Designing a minibinder for a DUF222 domain-containing protein

The starting design is a 79-residue minibinder that lays two helices against its target, a DUF222 domain-containing protein from Intrasporangiaceae. Nothing here has been measured: every structure and outcome is a computed prediction.

Target sequence: MTNASELLDRAAGHLHAAAHQVEKLGDLRDSLSLRAFAGQIRLNAAGLSGDPQPTDNQQVDWSIPEQLQAALDTLDEIPPLEGPPDLPMWAWHVADLVRSAKDIEAR

Starting binder sequence: SELEKKIAEKIAEIFRVMEELMKELRELHNELKSPEVKSEEEKKKILEERKEVFDEYKDKLRELFDELNELIEELDKEN

This is the structural model for those sequences.
């Protein structure tokens, strides 16, 4: 059985992987908006966990929206009574990040 | 640039609003975890209040994030 702390760390790991991918794309394109988007993702990750699970190499094949969706799916596994008080705010924000990432892919 | 300063100020405003919300949600969470809350009906009432508190801030946060995204898009057009 996976506890809420492990799920939060895993979700934050997915967010850090997504932020890393977005930062690489922002550096490649010299895009400040992509770097700022990565910052929004990192803000969310910091709110979920101070010690996120490292997922760098295992998640390299996923697209940015897939990484963000994995984070949202992981947060959705957390029972409401076991999660932190601000979980609804962070889950809402992750859902918005998924939408934004899909908009970026669609151009 | 001036646009970059506006973006930084918007991010700071988002942080302040989120911190206010987190403080209120944390207080309700502490109440929910209190040994004095014993029944499932009492727990459900506190969870409903948490939802109501978040709903009050949701529109403000959406507006702030929309404004931030608009500023970021404007900065990209300058580059």
């Amino acid at each position: 059985m996976t506890n809420a702390s492990e799920l939060l760390d895993r979700a934050a790991g997915h967010l850090h992987a997504a932020a890393h991918q977005v930062e690489k794309l922002g550096d490649l394109r010299d895009s400040l908006s992509l770097r700022a988007f990565a910052g929004q993702i990192r803000l969310n990750a910091a709110g979920l966990s101070g010690d996120p699970q490292p997922t760098d190499n295992q998640q390299v094949d996923w697209s940015i929206p897939e990484q963000l969706q994995a984070a949202l799916d992981t947060l959705d596994e957390i029972p409401p009574l076991e999660g932190p008080p601000d979980l609804p705010m962070w889950a809402w924000h992750v859902a918005d990040l998924v939408r934004s990432a899909k908009d970026i892919e669609a151009r | 640039s001036e646009l970059e300063k506006k973006i930084a100020e918007k991010i700071a405003e988002i942080f302040r609003v989120m911190e206010e919300l987190m403080k209120e949600l944390r207080e309700l969470h502490n109440e929910l975890k209190s040994p004095e809350v014993k029944s499932e009906e009492e727990k459900k009432k506190i969870l409903e209040e948490r939802k109501e508190v978040f709903d009050e801030y949701k529109d403000k946060l959406r507006e702030l994030f929309d404004e931030l995204n608009e500023l970021i898009e404007e900065l990209d057009k300058e580059n």

The binder's first helix runs past target L43, W90 and M89 to the loop holding L81, P85 and D86. Its second helix crosses target P88, W92 and H93, then continues past Q40 and A36 to L32 and S33. All mutations are in the binder, and each mutant is made from, and compared with, the best design so far.

1. Binder F15 rests on target L43, and binder L21 on target M89. In which direction do F15N and L21E push binding? Result: Sharply downward, by prediction. The mutant has no reliable placement on the target. Both mutations put polar groups against greasy side chains, a likely cost, though their shares cannot be separated.

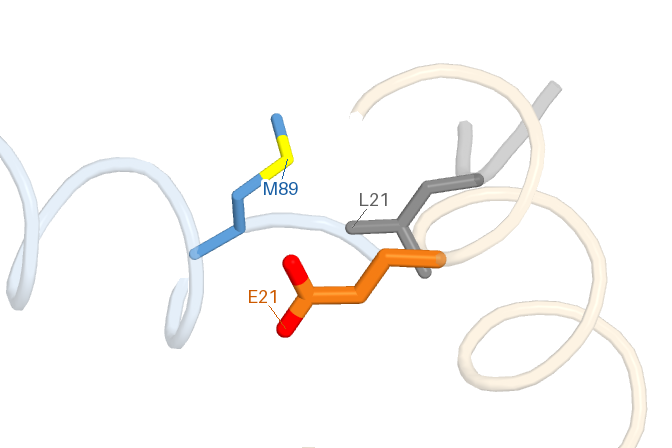
L21E beside target M89, with the old side chain in gray, the new one in orange and target residues in blue. The close-ups each come from a single predicted structure, whose polar contacts are dashed; some don't hold up in repeat predictions, and the text doesn't count them.

2. Binder L47 makes no lasting contact, F65 lies against target Q40, W92 and H93, and D76 hydrogen-bonds to target L32 and S33. What do L47V, F65L and D76E mean for target engagement? Result: Probably weaker engagement, with the binding arrangement left uncertain. Leucine may cover the target's aromatic rings less well than phenylalanine does, but the other mutations could also contribute.

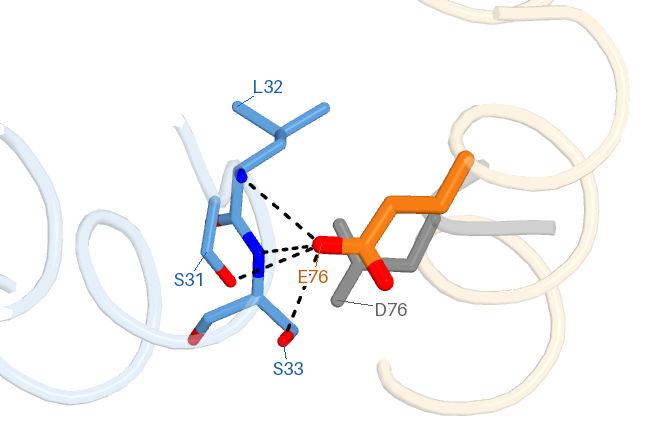
D76E with target S31, L32 and S33.

3. Binder I72 touches target S33 and A36, near the hydrogen bonds from D76 to target L32 and S33. Are I72V and D76E likely to make the binder stickier? Result: No, likely unchanged. V72 keeps the old contacts and adds target L32, while E76 still bonds to L32 and S33 and also reaches S31. Similar chemistry seems to do a similar job. Neither mutation is kept.

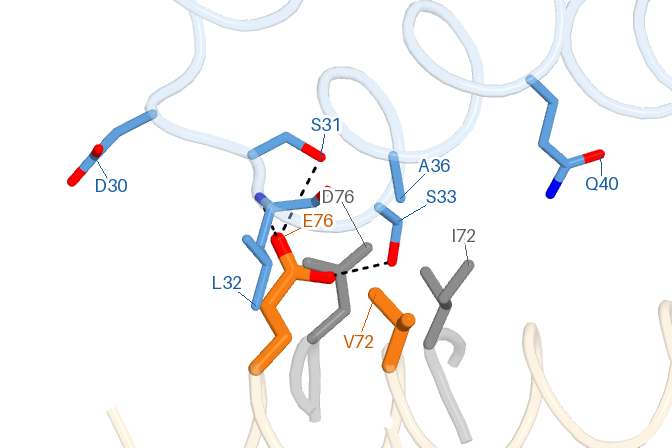
I72V and D76E among target S31, L32, S33 and A36.

4. Binder H29 sits on target P85, R50 grazes target P80, P85 and P88, and F54 covers target P88, M89 and W92. Is the H29R, R50E, F54R mutant going to bind worse? Result: Yes, far worse in the prediction, and no dependable complex emerges. Changing several charges at once beside a proline-rich, largely nonpolar surface may be too disruptive, but no single mutation can be blamed.

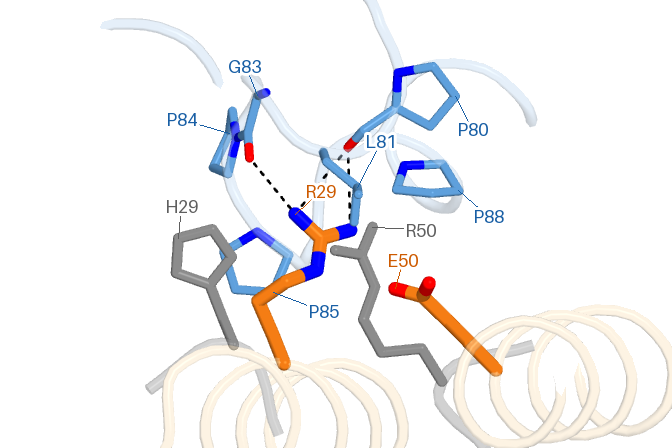
H29R and R50E near target P80, L81, P85 and P88.

5. Binder F15 leans on target L43, while R50 only brushes target P80, P85 and P88. Would you say F15D and R50M push affinity up or down? Result: Down, as modelled, with no clear position for the binder. Aspartate is short and charged, so it is plausibly a poor partner for the target leucine. The part played by R50M is unresolved.

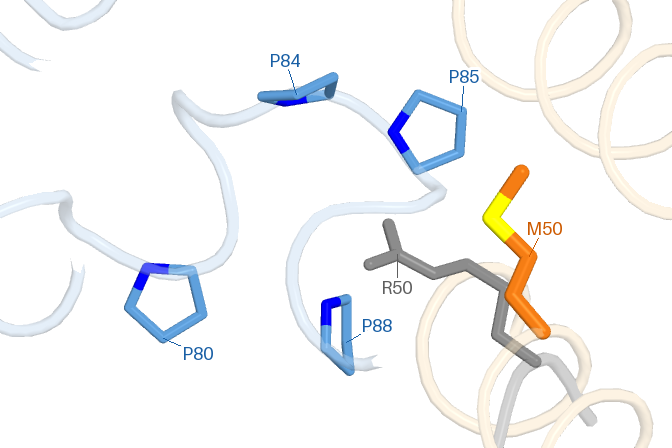
R50M near target P80, P84, P85 and P88.

6. Binder L25 touches target D86, H29 touches target P85, and N69 hydrogen-bonds to target Q40. Which way do L25F, H29W and N69W move binding? Result: Steeply downward, in the model. The new contacts cannot be read with any confidence. The larger rings may crowd the interface, and tryptophan cannot reproduce the amide chemistry that asparagine offers Q40.

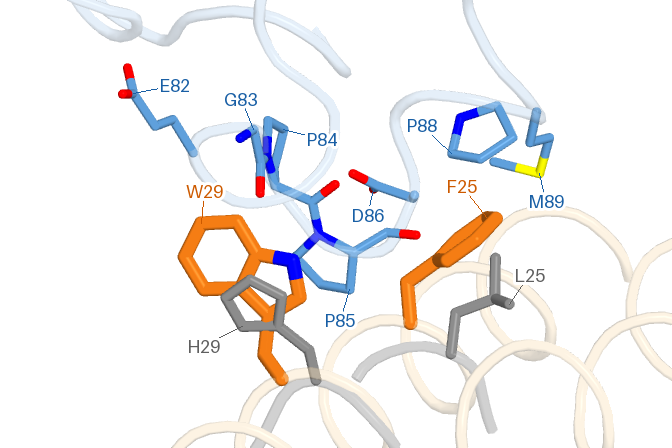
H29W and L25F near target P85, D86, P88 and M89, with the mutant laid onto the earlier design's pose.

7. Binder F15 meets target L43, R50 skims target P80, P85 and P88, and F65 meets target Q40, W92 and H93. What consequence would you predict from F15R, R50W and F65V? Result: Probably much weaker engagement, without a trustworthy docked structure. The mutant gives up both phenylalanines, and the loss of their broad nonpolar faces would fit the earlier setbacks involving these positions.

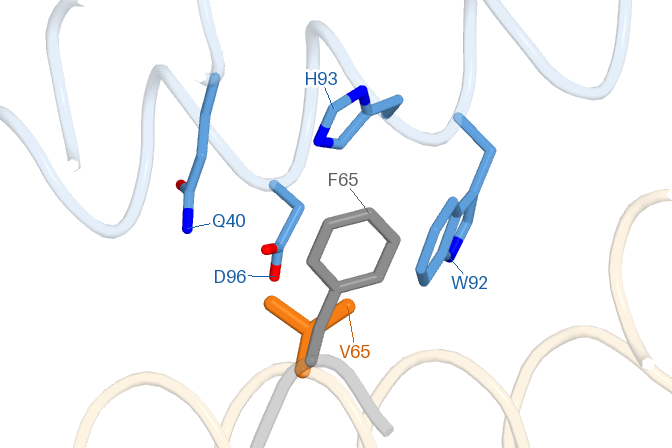
F65V facing target Q40, W92, H93 and D96.

8. Binder L25 and H29 lie against target D86 and P85, respectively. Are L25F and H29Y likely to make the binder stickier? Result: No, likely less sticky, and its placement is again uncertain. N69 is intact this time, which suggests that enlarging this pair beside the target loop is costly in itself.

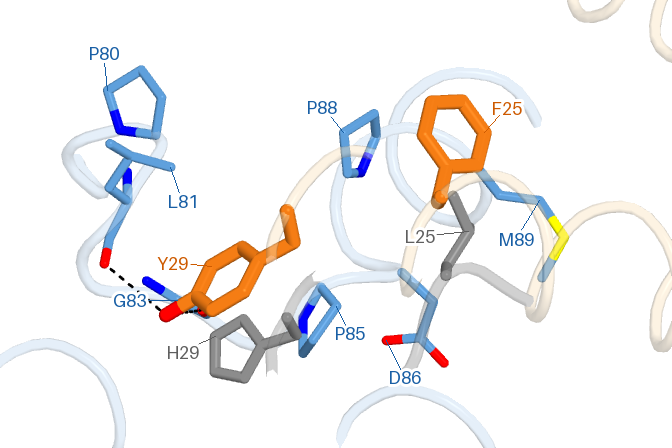
H29Y and L25F near target L81, P85, D86, P88 and M89.

9. Binder M22 rests on target M89, and L47 has no regular partner on the target. Will the M22L, L47I mutant bind worse? Result: Yes, it is predicted to, and no convincing complex forms. Both swaps are conservative, and the contacts do not explain the drop. Branched leucine may lack the reach and flexibility of methionine, or isoleucine may suit the helix less well.

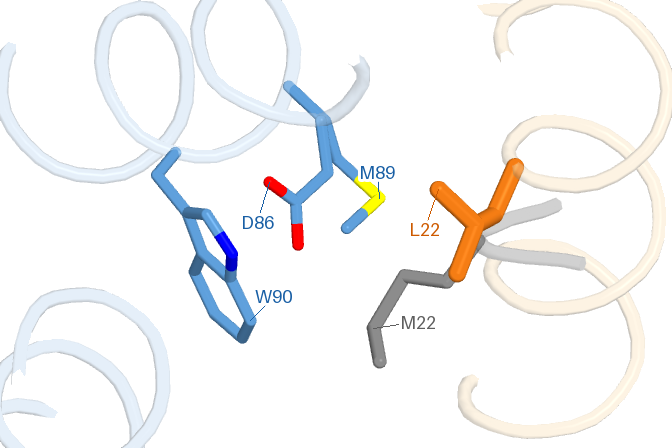
M22L beside target D86, M89 and W90.

10. Binder R50 lies at the fringe of target P80, P85 and P88, and D76 hydrogen-bonds to target L32 and S33. In your opinion, do R50M and D76E raise or lower affinity? Result: They lower the predicted affinity and leave the binding mode unclear. D76E was tolerated alongside I72V, so suspicion falls on R50M or the combination. Arginine may matter more than its light contact suggests.

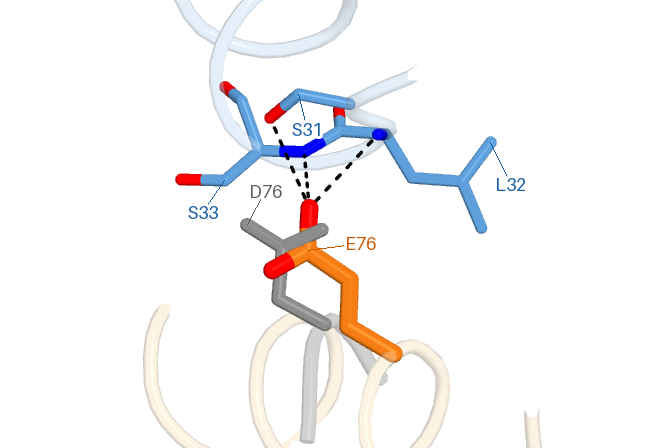
D76E next to target S31, L32 and S33.

11. Binder F54 spans target P88, M89 and W92, and L75 touches target L32. In which direction do F54K and L75A push binding? Result: Nowhere; predicted binding stays put. K54 touches only P88 and A75 hardly reaches L32, but binder R50 gains a hydrogen bond to the backbone of target P85, which may compensate. Position 54 apparently need not be aromatic. The best design so far is still the starting one.

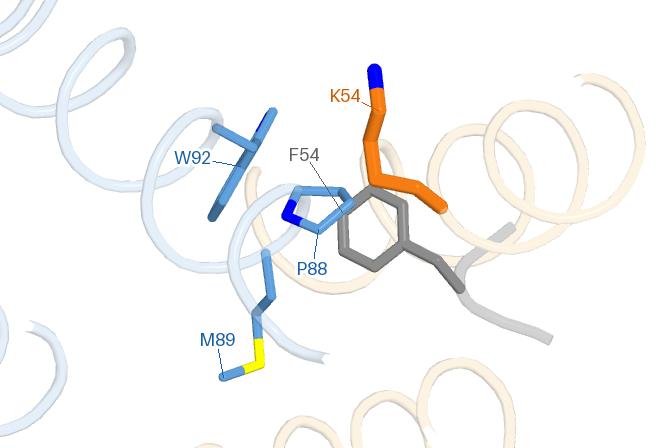
F54K with target P88, M89 and W92.

12. Binder E19 has no steady contact with the target, while F54 lies on target P88, M89 and W92. What do you predict for engagement with E19G and F54L? Result: Probably much stronger engagement. L54 keeps P88 and W92 but lets go of M89, and G19 stays out of contact. A smaller nonpolar side chain may let the helices seat better, although an indirect effect of E19G cannot be excluded. Both mutations are carried forward.

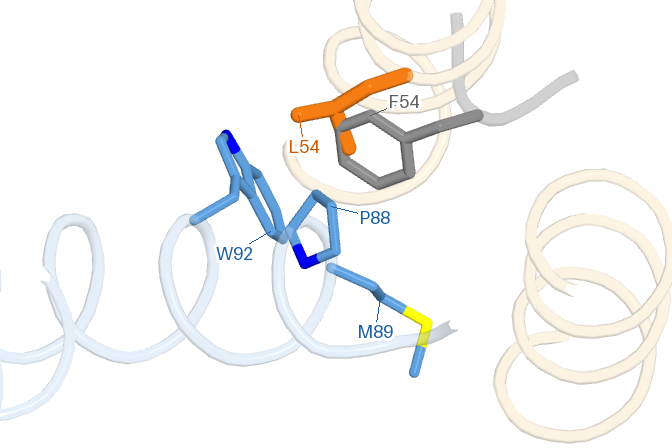
F54L with target P88, M89 and W92.

13. In the best design so far, binder M22 touches target D86 and M89, and I72 touches target L32 and A36. Are M22R and I72V likely to make the binder stickier? Result: Yes, likely stickier. R22 keeps both contacts and forms a salt bridge with D86, while V72 adds target S33. Arginine seems well suited here, with a long stem for the methionine and a positive tip for the aspartate, though V72 may share the credit. Both are kept.

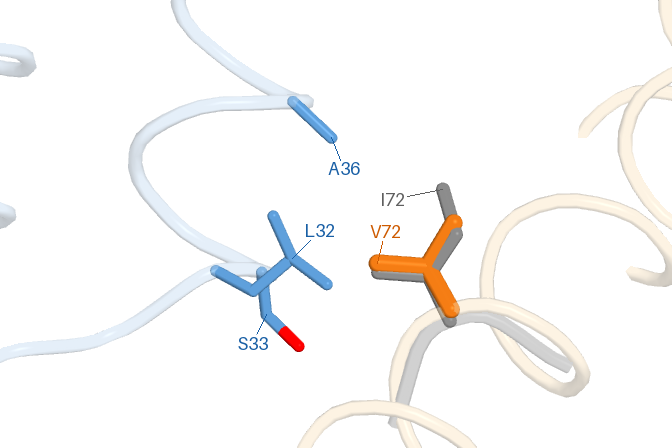
I72V against target L32, S33 and A36.

14. Binder K33 hydrogen-bonds to the backbone of target L81, while E31 and L68 make no lasting target contact. Is the E31I, K33V, L68F mutant going to bind worse? Result: No, it is expected to bind better. V33 trades the hydrogen bond for packing on L81, F68 reaches target A36, and I31 stays clear of the target. Elsewhere, binder L25 settles onto target D86, P88 and M89, while R50 leaves P88 and L54 leaves P88 and W92. The new nonpolar packing plausibly outweighs these losses. All three mutations are carried forward.

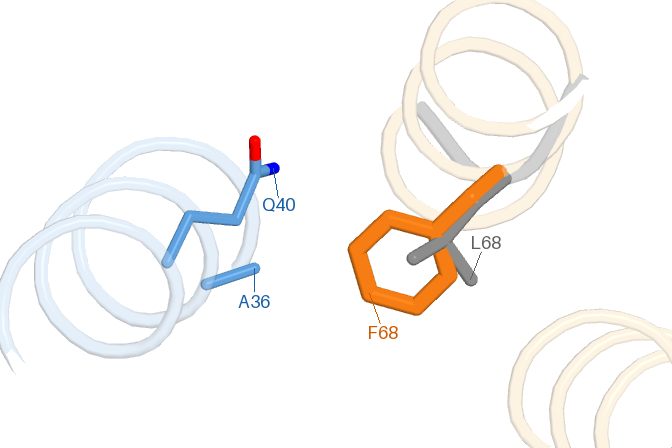
L68F near target A36 and Q40.

15. Binder K6 has no steady target partner, and R26 now only grazes target P85. Do you think K6Q and R26A push affinity up or down? Result: Neither direction, the prediction suggests. Q6 remains out of contact and A26 still grazes P85, so the long positive side chains seem to have added little. Neither mutation is kept.

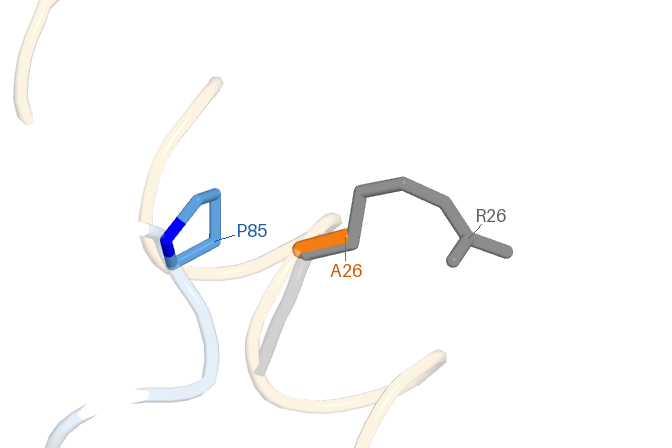
R26A beside target P85.

16. Binder L25 lies on target D86, P88 and M89, R26 brushes target P85, and D76 hydrogen-bonds to target S31, L32 and S33. Where do L25Q, R26K and D76E send binding? Result: Far downward, by prediction. Q25 retains only P88, although K26 now rests on P85. E76 keeps most of its bonds but loses the backbone of S33, and binder F65 slips off target Q40 and W92. A polar residue at 25 is a likely culprit, since the other positions have tolerated changes, but it is not tested alone.

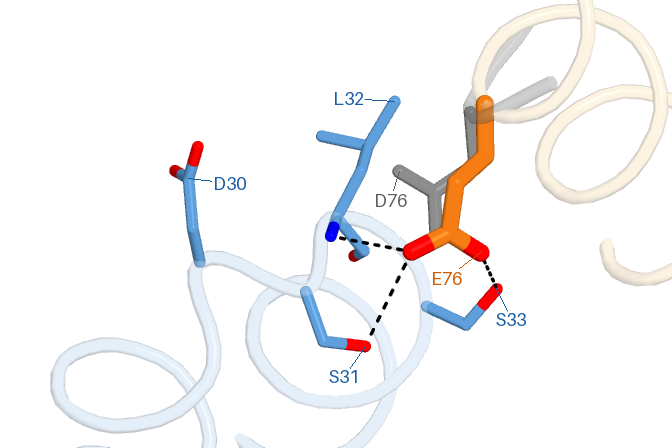
D76E with target D30, S31, L32 and S33.

17. Binder L21 packs against target M89, and K58 against target W92. What is the likely consequence of L21D and K58H for engagement? Result: Probably weaker engagement. Both new residues touch the same partners, and binder L54 regains target P88, but L25 loses target D86, P88 and M89. An acid beside M89 may unsettle this patch, in line with the mutant carrying L21E, though K58H could also contribute.

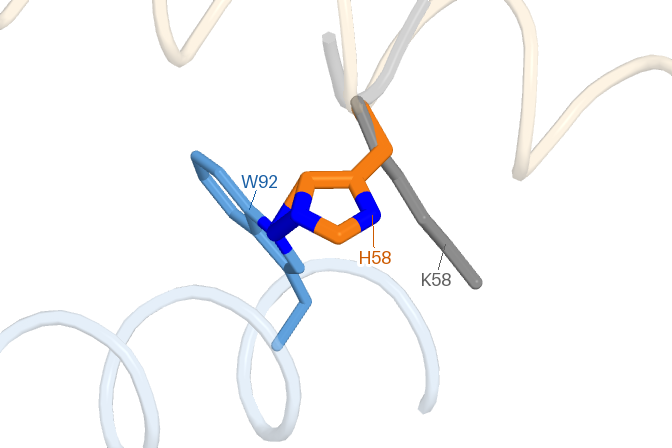
K58H against target W92.

The best design overall is mutant 14, which carries E19G, M22R, E31I, K33V, F54L, L68F and I72V. It is predicted to bind far better than the starting design, and its interface is modelled with confidence.

Final binder sequence: SELEKKIAEKIAEIFRVMGELRKELRELHNILVSPEVKSEEEKKKILEERKEVLDEYKDKLRELFDEFNELVEELDKEN

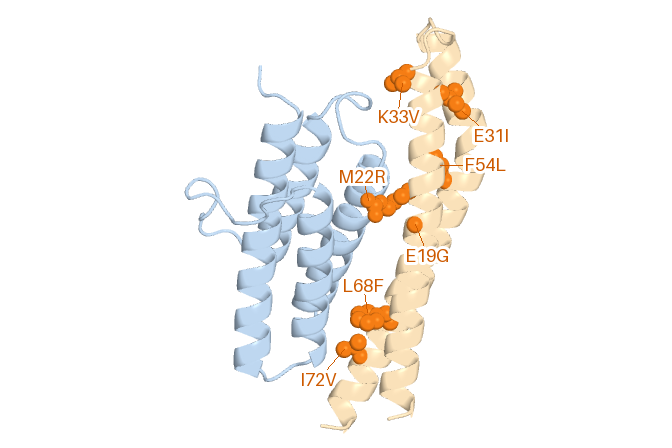
The whole final complex, with the target in pale blue, the binder in pale orange and the side chains that differ from the start as orange spheres.

What does this target want from a binder? Along the first helix, the predictions favor nonpolar side chains: F15 on target L43, M18 on target L43, M89 and W90, L21 and L25 around target M89, and L32 and V33 on target L81. Binder H29 fits against target L81 and P85, and R22 supplies a positive charge for target D86.

Along the second helix, they favor aromatic F65 against target Q40, W92 and H93, with K58, L61 and R62 also covering W92. Binder F68, V72 and L75 give nonpolar cover to target A36 and L32, and the best design has leucine at 54, though it no longer contacts the target. Polar partners complete the interface: N69 hydrogen-bonds to target Q40, D76 to target S31, L32 and S33, and R62, D66 and E73 form salt bridges with target D96, R99 and R107, respectively.

The predictions argue against polar or charged residues at binder positions 15, 21 and 25, bulkier rings at 25 and 29 together, and smaller side chains at 65. Every mutant replacing R50 also fares worse, and none with D76E improves. Because the mutations always come in groups, each of these preferences is an inference.